Student: The target is an acetyltransferase from Intestinibaculum porci: MSVRRVFQDPAGFAGVGDVRIETMVRHYDITLDQEFDDQDGLETRYILLLDDTLPVATCRLHLENEAKIERVSVLPAYQHQGLGSKLLQEAEAWLKELGYYHIVITSRDEAVGFYEKNGYKRMDKAPLDAGLFVCIYVEKELGE
The starting design is an 83-residue minibinder: MLTEKQKLIKKVLKTILDPKGLKVEEVKELLEEVEGDLEALISLALYLKFRIKAYGEENVSEEIKEAYREIAEKVKKKEEENQ

Co-folded model of the target and the binder:
């Protein structure tokens, strides 16, 4: 399993798209323009996991006042093998290198337990209505 | 405040990923706008690739697939010129 830090990387971004399109085909009401928004592009950072040359998992990093990890996606055949946690670890390491020590994630309700297992805690903040989903804010402080 | 490049790339994304359909004339118009900016040209190629993958080759017109192939070749040539 190899890790690729995607930033201004057309081949890497193509792999990101492959994973997100393949996973979203399995979610009946999600169109291409709902999956890819104006935060996606060559100037955005992603973690990409590959099995040899095959893209199998990805997440998106959002860098502003606080860092966010978004769009955690793992191909169905690769789920439940710790790749989601691997994505978080690699994203957190890169964000720390970039100077970000506080990470916020907007989590779907059914995924909150996964983030809590990875050291995230629920924020005392009203849930986010993201249109298709209601999301819970979780956060983590990275140690130095 | 968006730069002119950022505005152009966002226009490409909104046009190419529009669920209501895509006409080859729209792709050709975008190509004329982005041809002078390698990052925008690469973005055009990548979003076309995503559209073709998402809908399937059988569900995208031959005109769009041909336009994609021509744009992808332009990207390849420009990247070689920069090496």
């Amino acid at each position: 399993m190899s890790v690729r830090r995607v930033f201004q990387d057309p081949a890497g971004f193509a792999g990101v798209g492959d994973v997100r399109i393949e996973t979203m085909v399995r979610h009946y009401d999600i169109t291409l323009d709902q999956e890819f928004d104006d935060q996606d592009g060559l100037e955005t950072r992603y973690i990409l996991l590959l099995d040899d040359t095959l893209p199998v998992a990805t997440c998106r990093l959002h860098l502003e006042n606080e860092a966010k990890i978004e769009r955690v996606s793992v191909l169905p055949a690769y789920q439940h093998q710790g790749l989601g946690s691997k994505l978080l670890q690699e994203a957190e390491a890169w964000l720390k290198e970039l100077g970000y020590y506080h990470i916020v994630i907007t989590s779907r309700d059914e995924a909150v337990g996964f983030y809590e297992k990875n050291g995230y805690k629920r924020m005392d903040k009203a849930p986010l209505d993201a249109g298709l989903f209601v999301c819970i804010y979780v956060e983590k402080e990275l140690g130095e | 405040m968006l730069t002119e490049k950022q505005k152009l790339i966002k226009k490409v994304l909104k046009t190419i990923l529009d669920p209501k359909g895509l006409k080859v004339e729209e792709v050709k118009e975008l190509l004329e706008e982005v041809e002078g900016d390698l990052e925008a040209l690469i973005s055009l190629a990548l979003y076309l690739k995503f559209r073709i993958k998402a809908y399937g080759e059988e569900n995208v017109s031959e005109e769009i697939k041909e336009a994609y192939r021509e744009i992808a070749e332009k990207v390849k040539k420009k990247e070689e010129e920069n090496q």
How does it sit?

Tutor: Every structure and outcome here is computed, and none has been checked by experiment. The binder's third helix covers a largely nonpolar patch: I42 meets target P10 and L42, L46 meets target P10 and A14, and F50 lies against target F13, A14, G17, I21 and F36. Binder Y47 touches target F13, K53 reaches target D18 and I21, and R51 and A54 rest on target L32. From the first helix, L17 contacts target L32 and F36, while K10 forms a salt bridge with target D38. This design is our reference until a step improves on it.

Student: What does L17->Y + F50->T do to the binder?

Tutor: It is predicted to weaken binding greatly, leaving no reliable pose. Small, polar threonine probably cannot cover F50's patch, and tyrosine may crowd L17's place beside target L32 and F36. Either could be responsible.

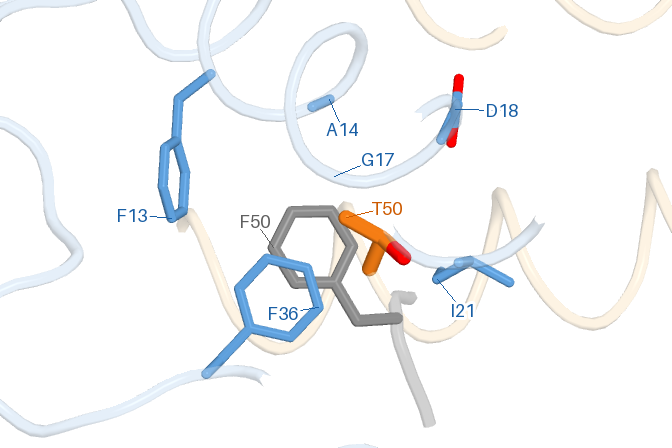
F50->T beside target F13, A14, G17, I21 and F36, with the old side chain gray, the new one orange and target residues blue. Dashes in these pictures mark polar contacts in a single prediction; only those that persist from model to model count as bonds in the text.

Student: And L13->N + A54->G?

Tutor: Predicted binding is far weaker, and the binder cannot be placed with confidence. Binder L13, in the first helix, only grazes the target loop around D37, while A54 rests on target L32. Glycine removes that methyl group and may loosen the helix, though the effects are not separated.

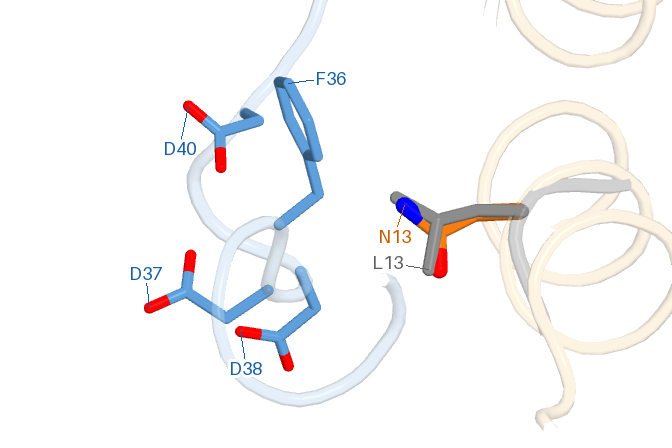
L13->N overlaid on the earlier pose, near target F36, D37, D38 and D40.

Student: What about K53->Y + A67->V?

Tutor: This pair is predicted to strengthen binding and becomes the reference. Binder Y53 keeps lysine's contacts with target D18 and I21, adds a hydrogen bond to E22, and meets R26 through packing and a backbone hydrogen bond. Binder K49 also gains a salt bridge to target D18. Position 67, in the fourth helix, has no steady target contact either way, so tyrosine is the likelier contributor, though it is not tested alone.

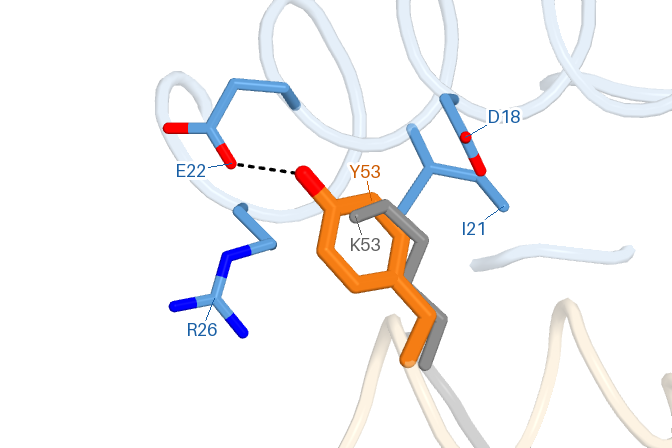
K53->Y with target D18, I21, E22 and R26.

Student: How does K10->Y + I42->K fare?

Tutor: It is expected to weaken binding sharply, and no trustworthy pose emerges. Tyrosine cannot reproduce K10's salt bridge with target D38, and lysine brings a charge to where isoleucine meets nonpolar target P10 and L42. Both are plausible costs.

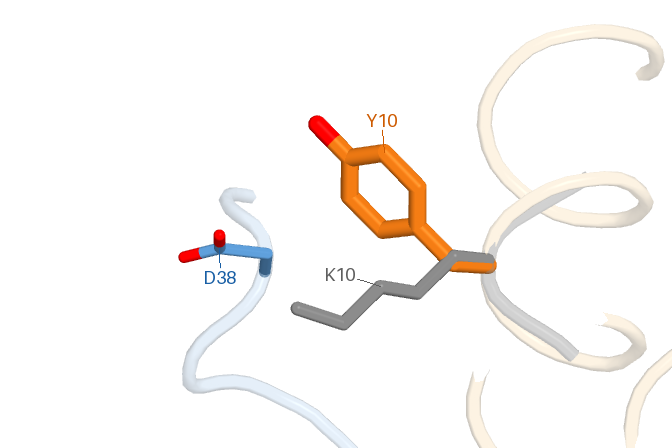
K10->Y overlaid on the earlier pose, beside target D38.

Student: What happens with R51->L?

Tutor: Modelled binding becomes much weaker, with no dependable placement. Binder R51 lies against target L32, which would seem a suitable neighbor for leucine, so that contact does not explain the result.

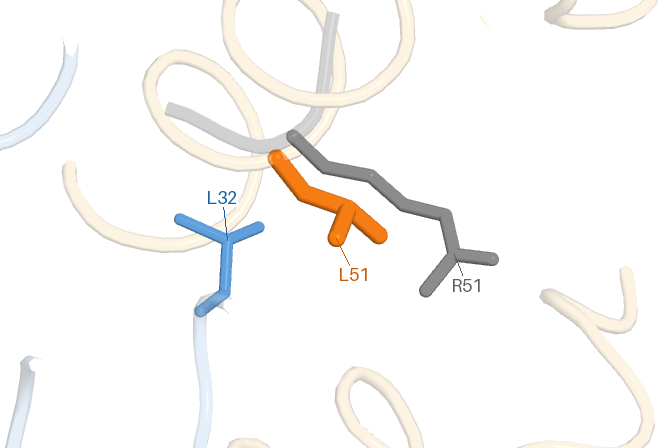
R51->L superimposed on the earlier pose, beside target L32.

Student: And P19->T + E39->R?

Tutor: A large weakening is predicted, and the pose is uncertain. Binder E39 sits near the like charge of target E43, so arginine looks reasonable there. But binder P19 touches target D33 and may hold its own loop in shape. The pair cannot tell us what the charge reversal would do alone.

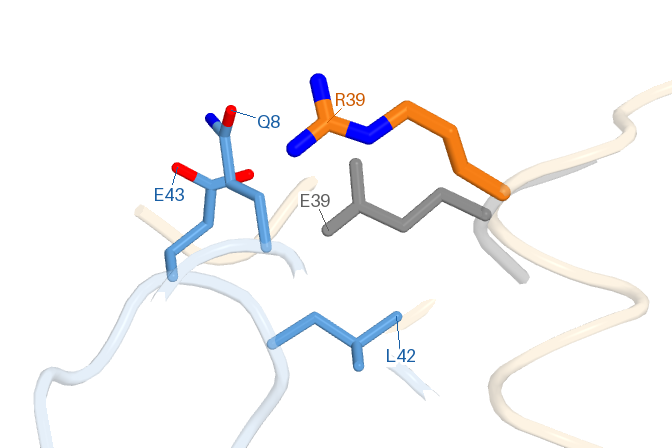
E39->R overlaid on the earlier pose, near target Q8, L42 and E43.

Student: What comes of combining L13->N + R51->L?

Tutor: The combination is predicted to weaken binding severely, again without a settled pose. In the reference, L13 just brushes target D37 and R51 contacts target L32. Since R51->L does similar damage alone, this says little about asparagine.

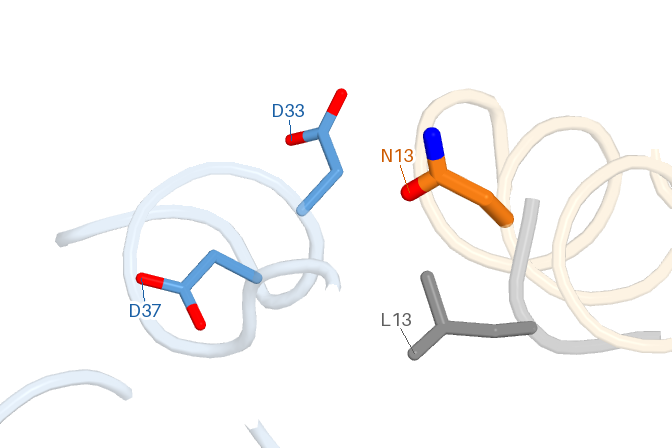
L13->N superimposed on the earlier pose, near target D33 and D37.

Student: How about L13->R?

Tutor: That replacement is predicted to strengthen binding greatly, and it joins the reference. Where leucine hardly reaches target D37, arginine lies along F36, D37 and D38, hydrogen bonds to the F36 backbone and forms a salt bridge with D38. A long, positive side chain appears well suited to this acidic loop. Elsewhere, binder L46 gains contact with target F13 as Y47 loses its packing there, and Y53 settles against target E22.

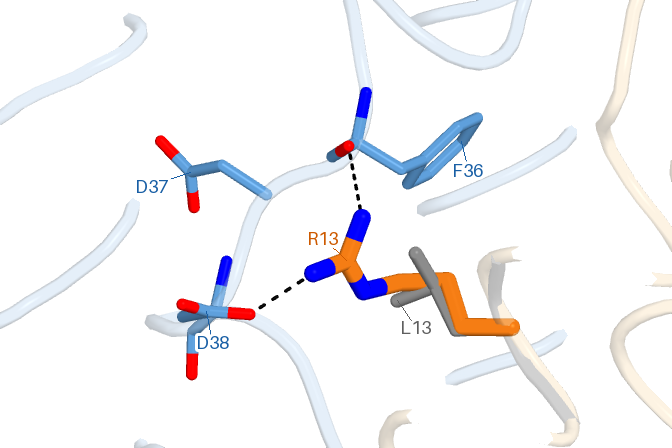
L13->R with target F36, D37 and D38.

Student: What does Y55->F do?

Tutor: Computed binding weakens markedly, and no reliable arrangement is found. Binder Y55 only skims target L32, so its interface contacts leave the cost of removing the hydroxyl unexplained.

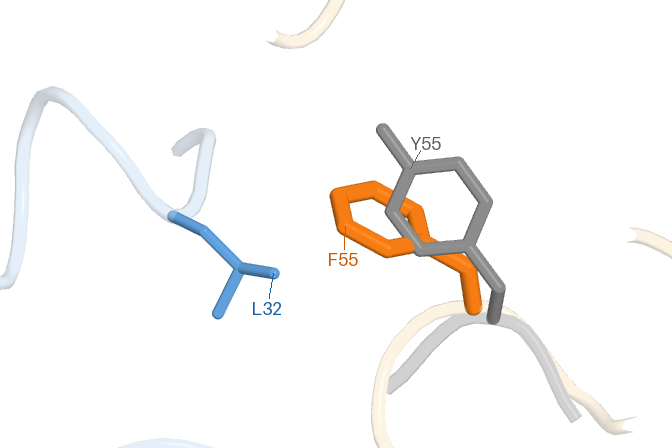
Y55->F overlaid on the earlier pose, beside target L32.

Student: And R13->K + L46->F?

Tutor: Together they are predicted to weaken binding greatly, leaving the pose unresolved. Lysine keeps the charge but lacks arginine's broad hydrogen-bonding group for the target loop at F36 to D38. Phenylalanine may be too bulky where L46 fits against target P10, F13 and A14. Neither effect is isolated.

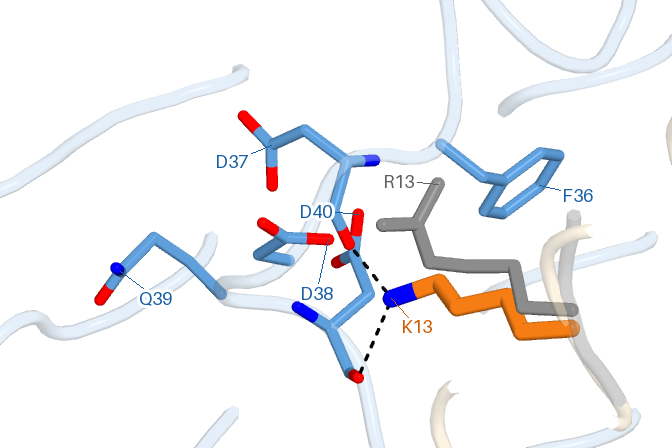
R13->K beside the target loop from F36 to D40.

Student: What is the result of F50->M?

Tutor: Much weaker binding is predicted. Methionine still reaches target F13, I21 and F36, but loses A14 and G17. Those small residues presumably leave a shallow surface on the target helix that a flat ring covers better than a flexible chain.

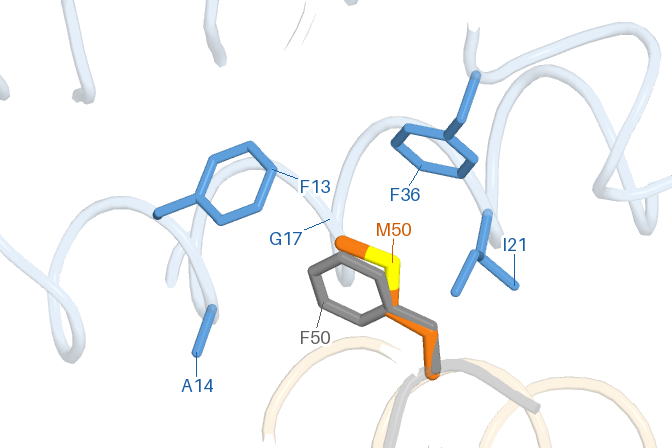
F50->M with target F13, A14, G17, I21 and F36.

Student: And F50->H?

Tutor: This too is predicted to weaken binding greatly. Histidine retains target A14, I21 and F36 but loses F13 and G17. The pose shifts, and binder L17 parts from target D33. A smaller, more polar ring seems a poor match for this patch.

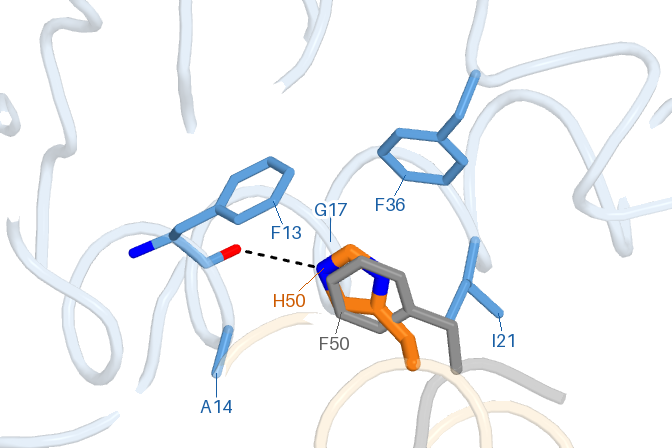
F50->H among target F13, A14, G17, I21 and F36.

Student: How does K10->Y + L46->I compare with the reference?

Tutor: Its modelled binding is far weaker. The salt bridge to target D38 from position 10 disappears, and tyrosine finds no steady partner. Isoleucine keeps target P10 and F13 but misses A14. Packing also lapses between binder Y53 and target E22, and between binder A54 and target I21. The cost may be shared between the replacements.

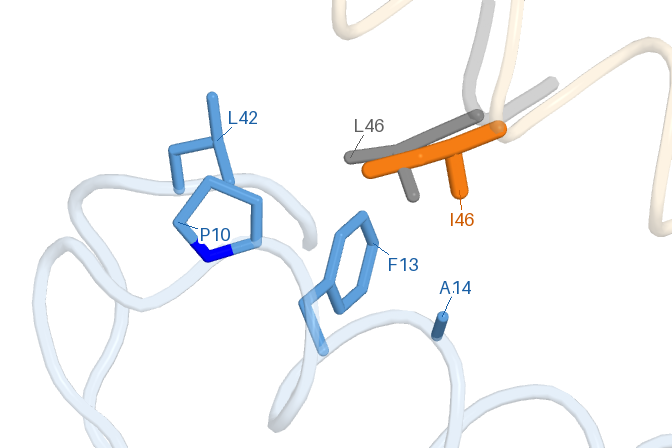
L46->I with target P10, F13, A14 and L42.

Student: What about R51->E?

Tutor: It is predicted to weaken binding, though less drastically than leucine at this position. Glutamate actually rests against target L32, which arginine only grazes in this reference, while binder A54 loses target I21. Added negative charge may be unwelcome near an acidic target, but that would not account for the leucine result.

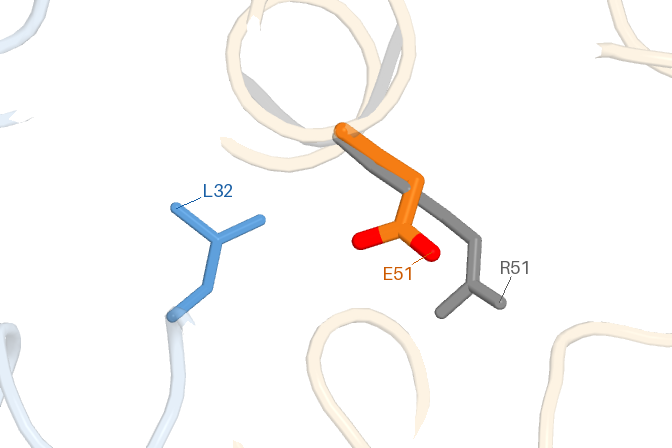
R51->E beside target L32.

Student: What follows from Y47->W + K49->Y?

Tutor: Binding is predicted to strengthen, so both enter the reference. Binder Y47 has only glancing contacts, whereas the larger tryptophan lies against target F13, F36 and D40. Binder Y49 keeps contact with target A14 and trades lysine's salt bridge to D18 for packing and a hydrogen bond. Binder R13 and F50 stop packing against target F36, and L46 against target F13. The added aromatic surface may outweigh those losses, but neither replacement can be credited alone.

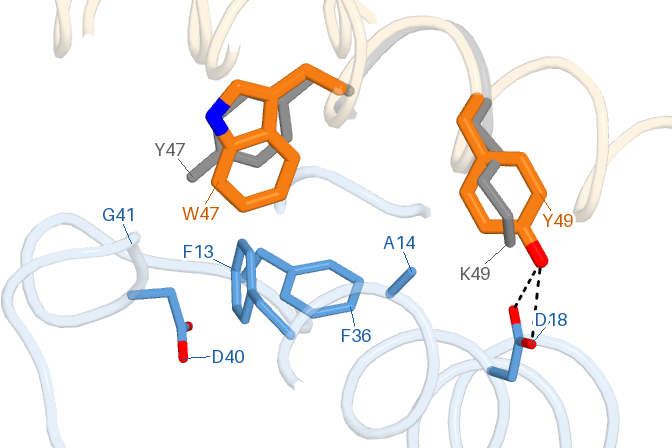
Y47->W + K49->Y with target F13, A14, D18, F36, D40 and G41.

Student: And W47->N + Y53->Q?

Tutor: The prediction is a steep loss of binding strength. Asparagine holds none of tryptophan's contacts. Glutamine keeps the backbone hydrogen bond with target R26 but gives up D18, I21 and E22. Binder L46 regains target F13 while losing L42, and F50 regains target F36, which apparently cannot make up for removing both rings.

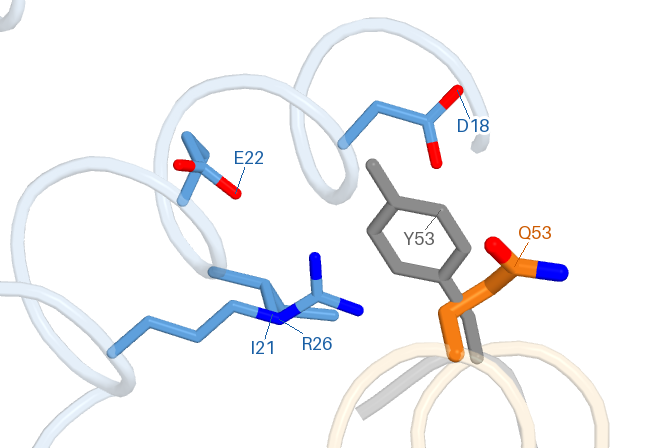
Y53->Q with target D18, I21, E22 and R26.

Student: How does F50->V turn out?

Tutor: Valine is expected to weaken binding greatly. It touches only target F36, whereas phenylalanine covers F13, A14, G17 and I21. Binder L46 exchanges target A14 for F13, and Y49 loses its hydrogen bond to target D18. Being nonpolar is evidently not enough, and valine probably lacks the reach.

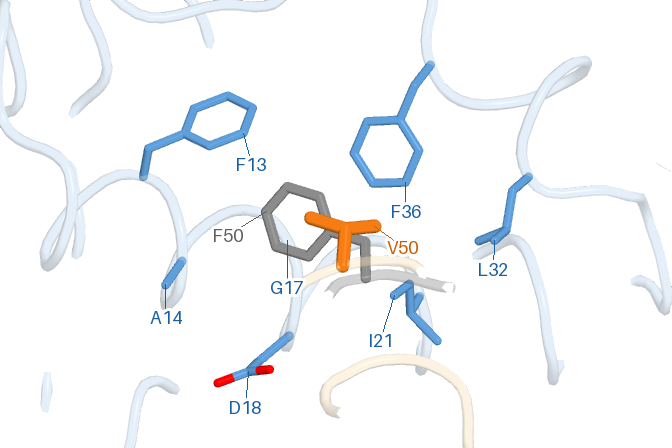
F50->V with target F13, A14, G17, I21 and F36.

Student: What does K14->N change?

Tutor: It weakens predicted binding by a wide margin. Binder K14 only brushes target D38, and asparagine has no steady contact. However, binder R13 loses a hydrogen bond to the target D37 backbone, and L17 loses target D33 and F36. Lysine may help position the first helix against the acidic loop.

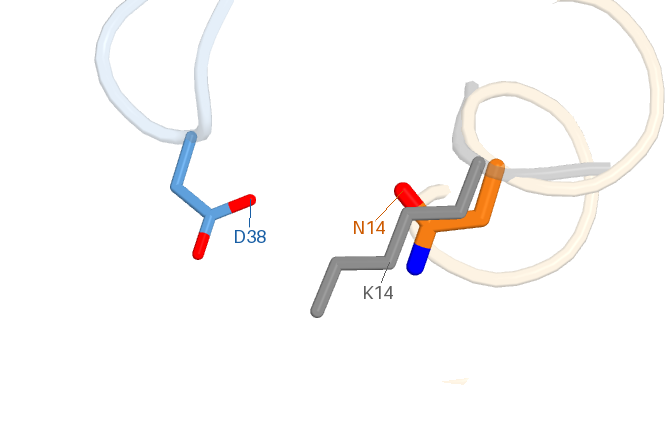
K14->N beside target D38.

Student: And F50->I?

Tutor: Isoleucine is predicted to weaken binding, though less than valine. It keeps target F13 but loses A14, G17 and I21, and binder Y49 again loses its hydrogen bond to target D18. A branched chain seems unable to stand in for the ring.

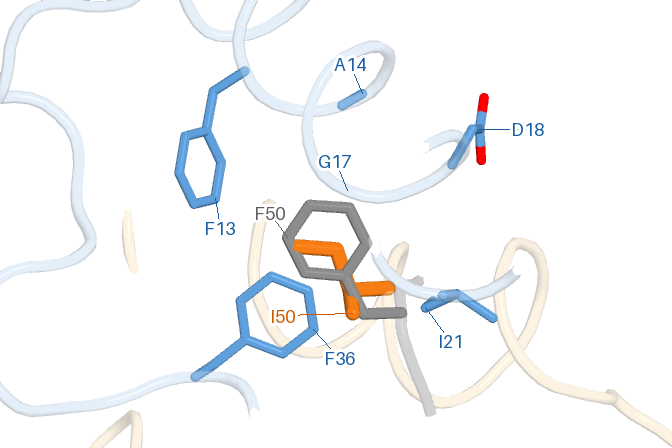
F50->I with target F13, A14, G17, D18, I21 and F36.

Student: Which design is best overall?

Tutor: The one carrying L13->R + Y47->W + K49->Y + K53->Y + A67->V. It has a confidently modelled interface and is predicted to bind far more strongly than the start.
Its sequence is: MLTEKQKLIKKVRKTILDPKGLKVEEVKELLEEVEGDLEALISLALWLYFRIYAYGEENVSEEIKEVYREIAEKVKKKEEENQ

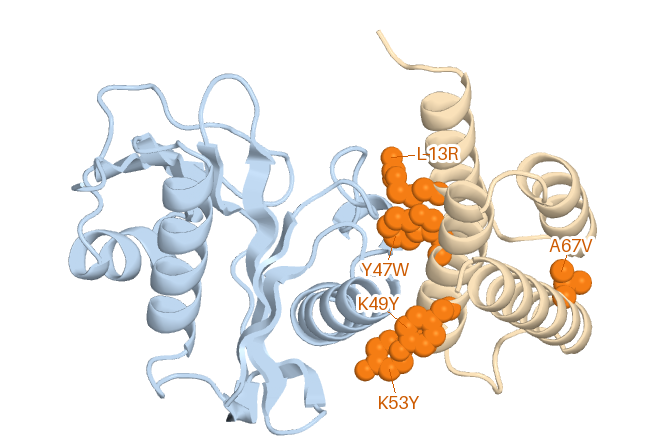
The whole final complex, with the target pale blue, the binder pale orange and side chains that differ from the start as orange spheres.

Student: So what does this target want from a binder?

Tutor: The predictions favor a helix that lays aromatic side chains across the target patch around F13, A14, G17 and I21. Phenylalanine at binder position 50 is the clearest preference, since methionine, histidine, valine and isoleucine each fall short. Around it they favor tryptophan at 47 and tyrosines at 49 and 53, which combine packing with hydrogen bonds to target D18 and E22. Binder L17, I42, L46 and A54 complete the nonpolar surface, although the evidence for all these surrounding positions comes from paired replacements.

At the target's acidic loop around D37 and D38, the predictions favor positive side chains: arginine at binder position 13, supported by K14 and probably K10. They argue against shrinking the aromatic residues, putting polar groups on the nonpolar patch, or removing positive charge near that loop. They also favor keeping binder R51 and Y55, whose replacement is costly despite their modest contact with the target.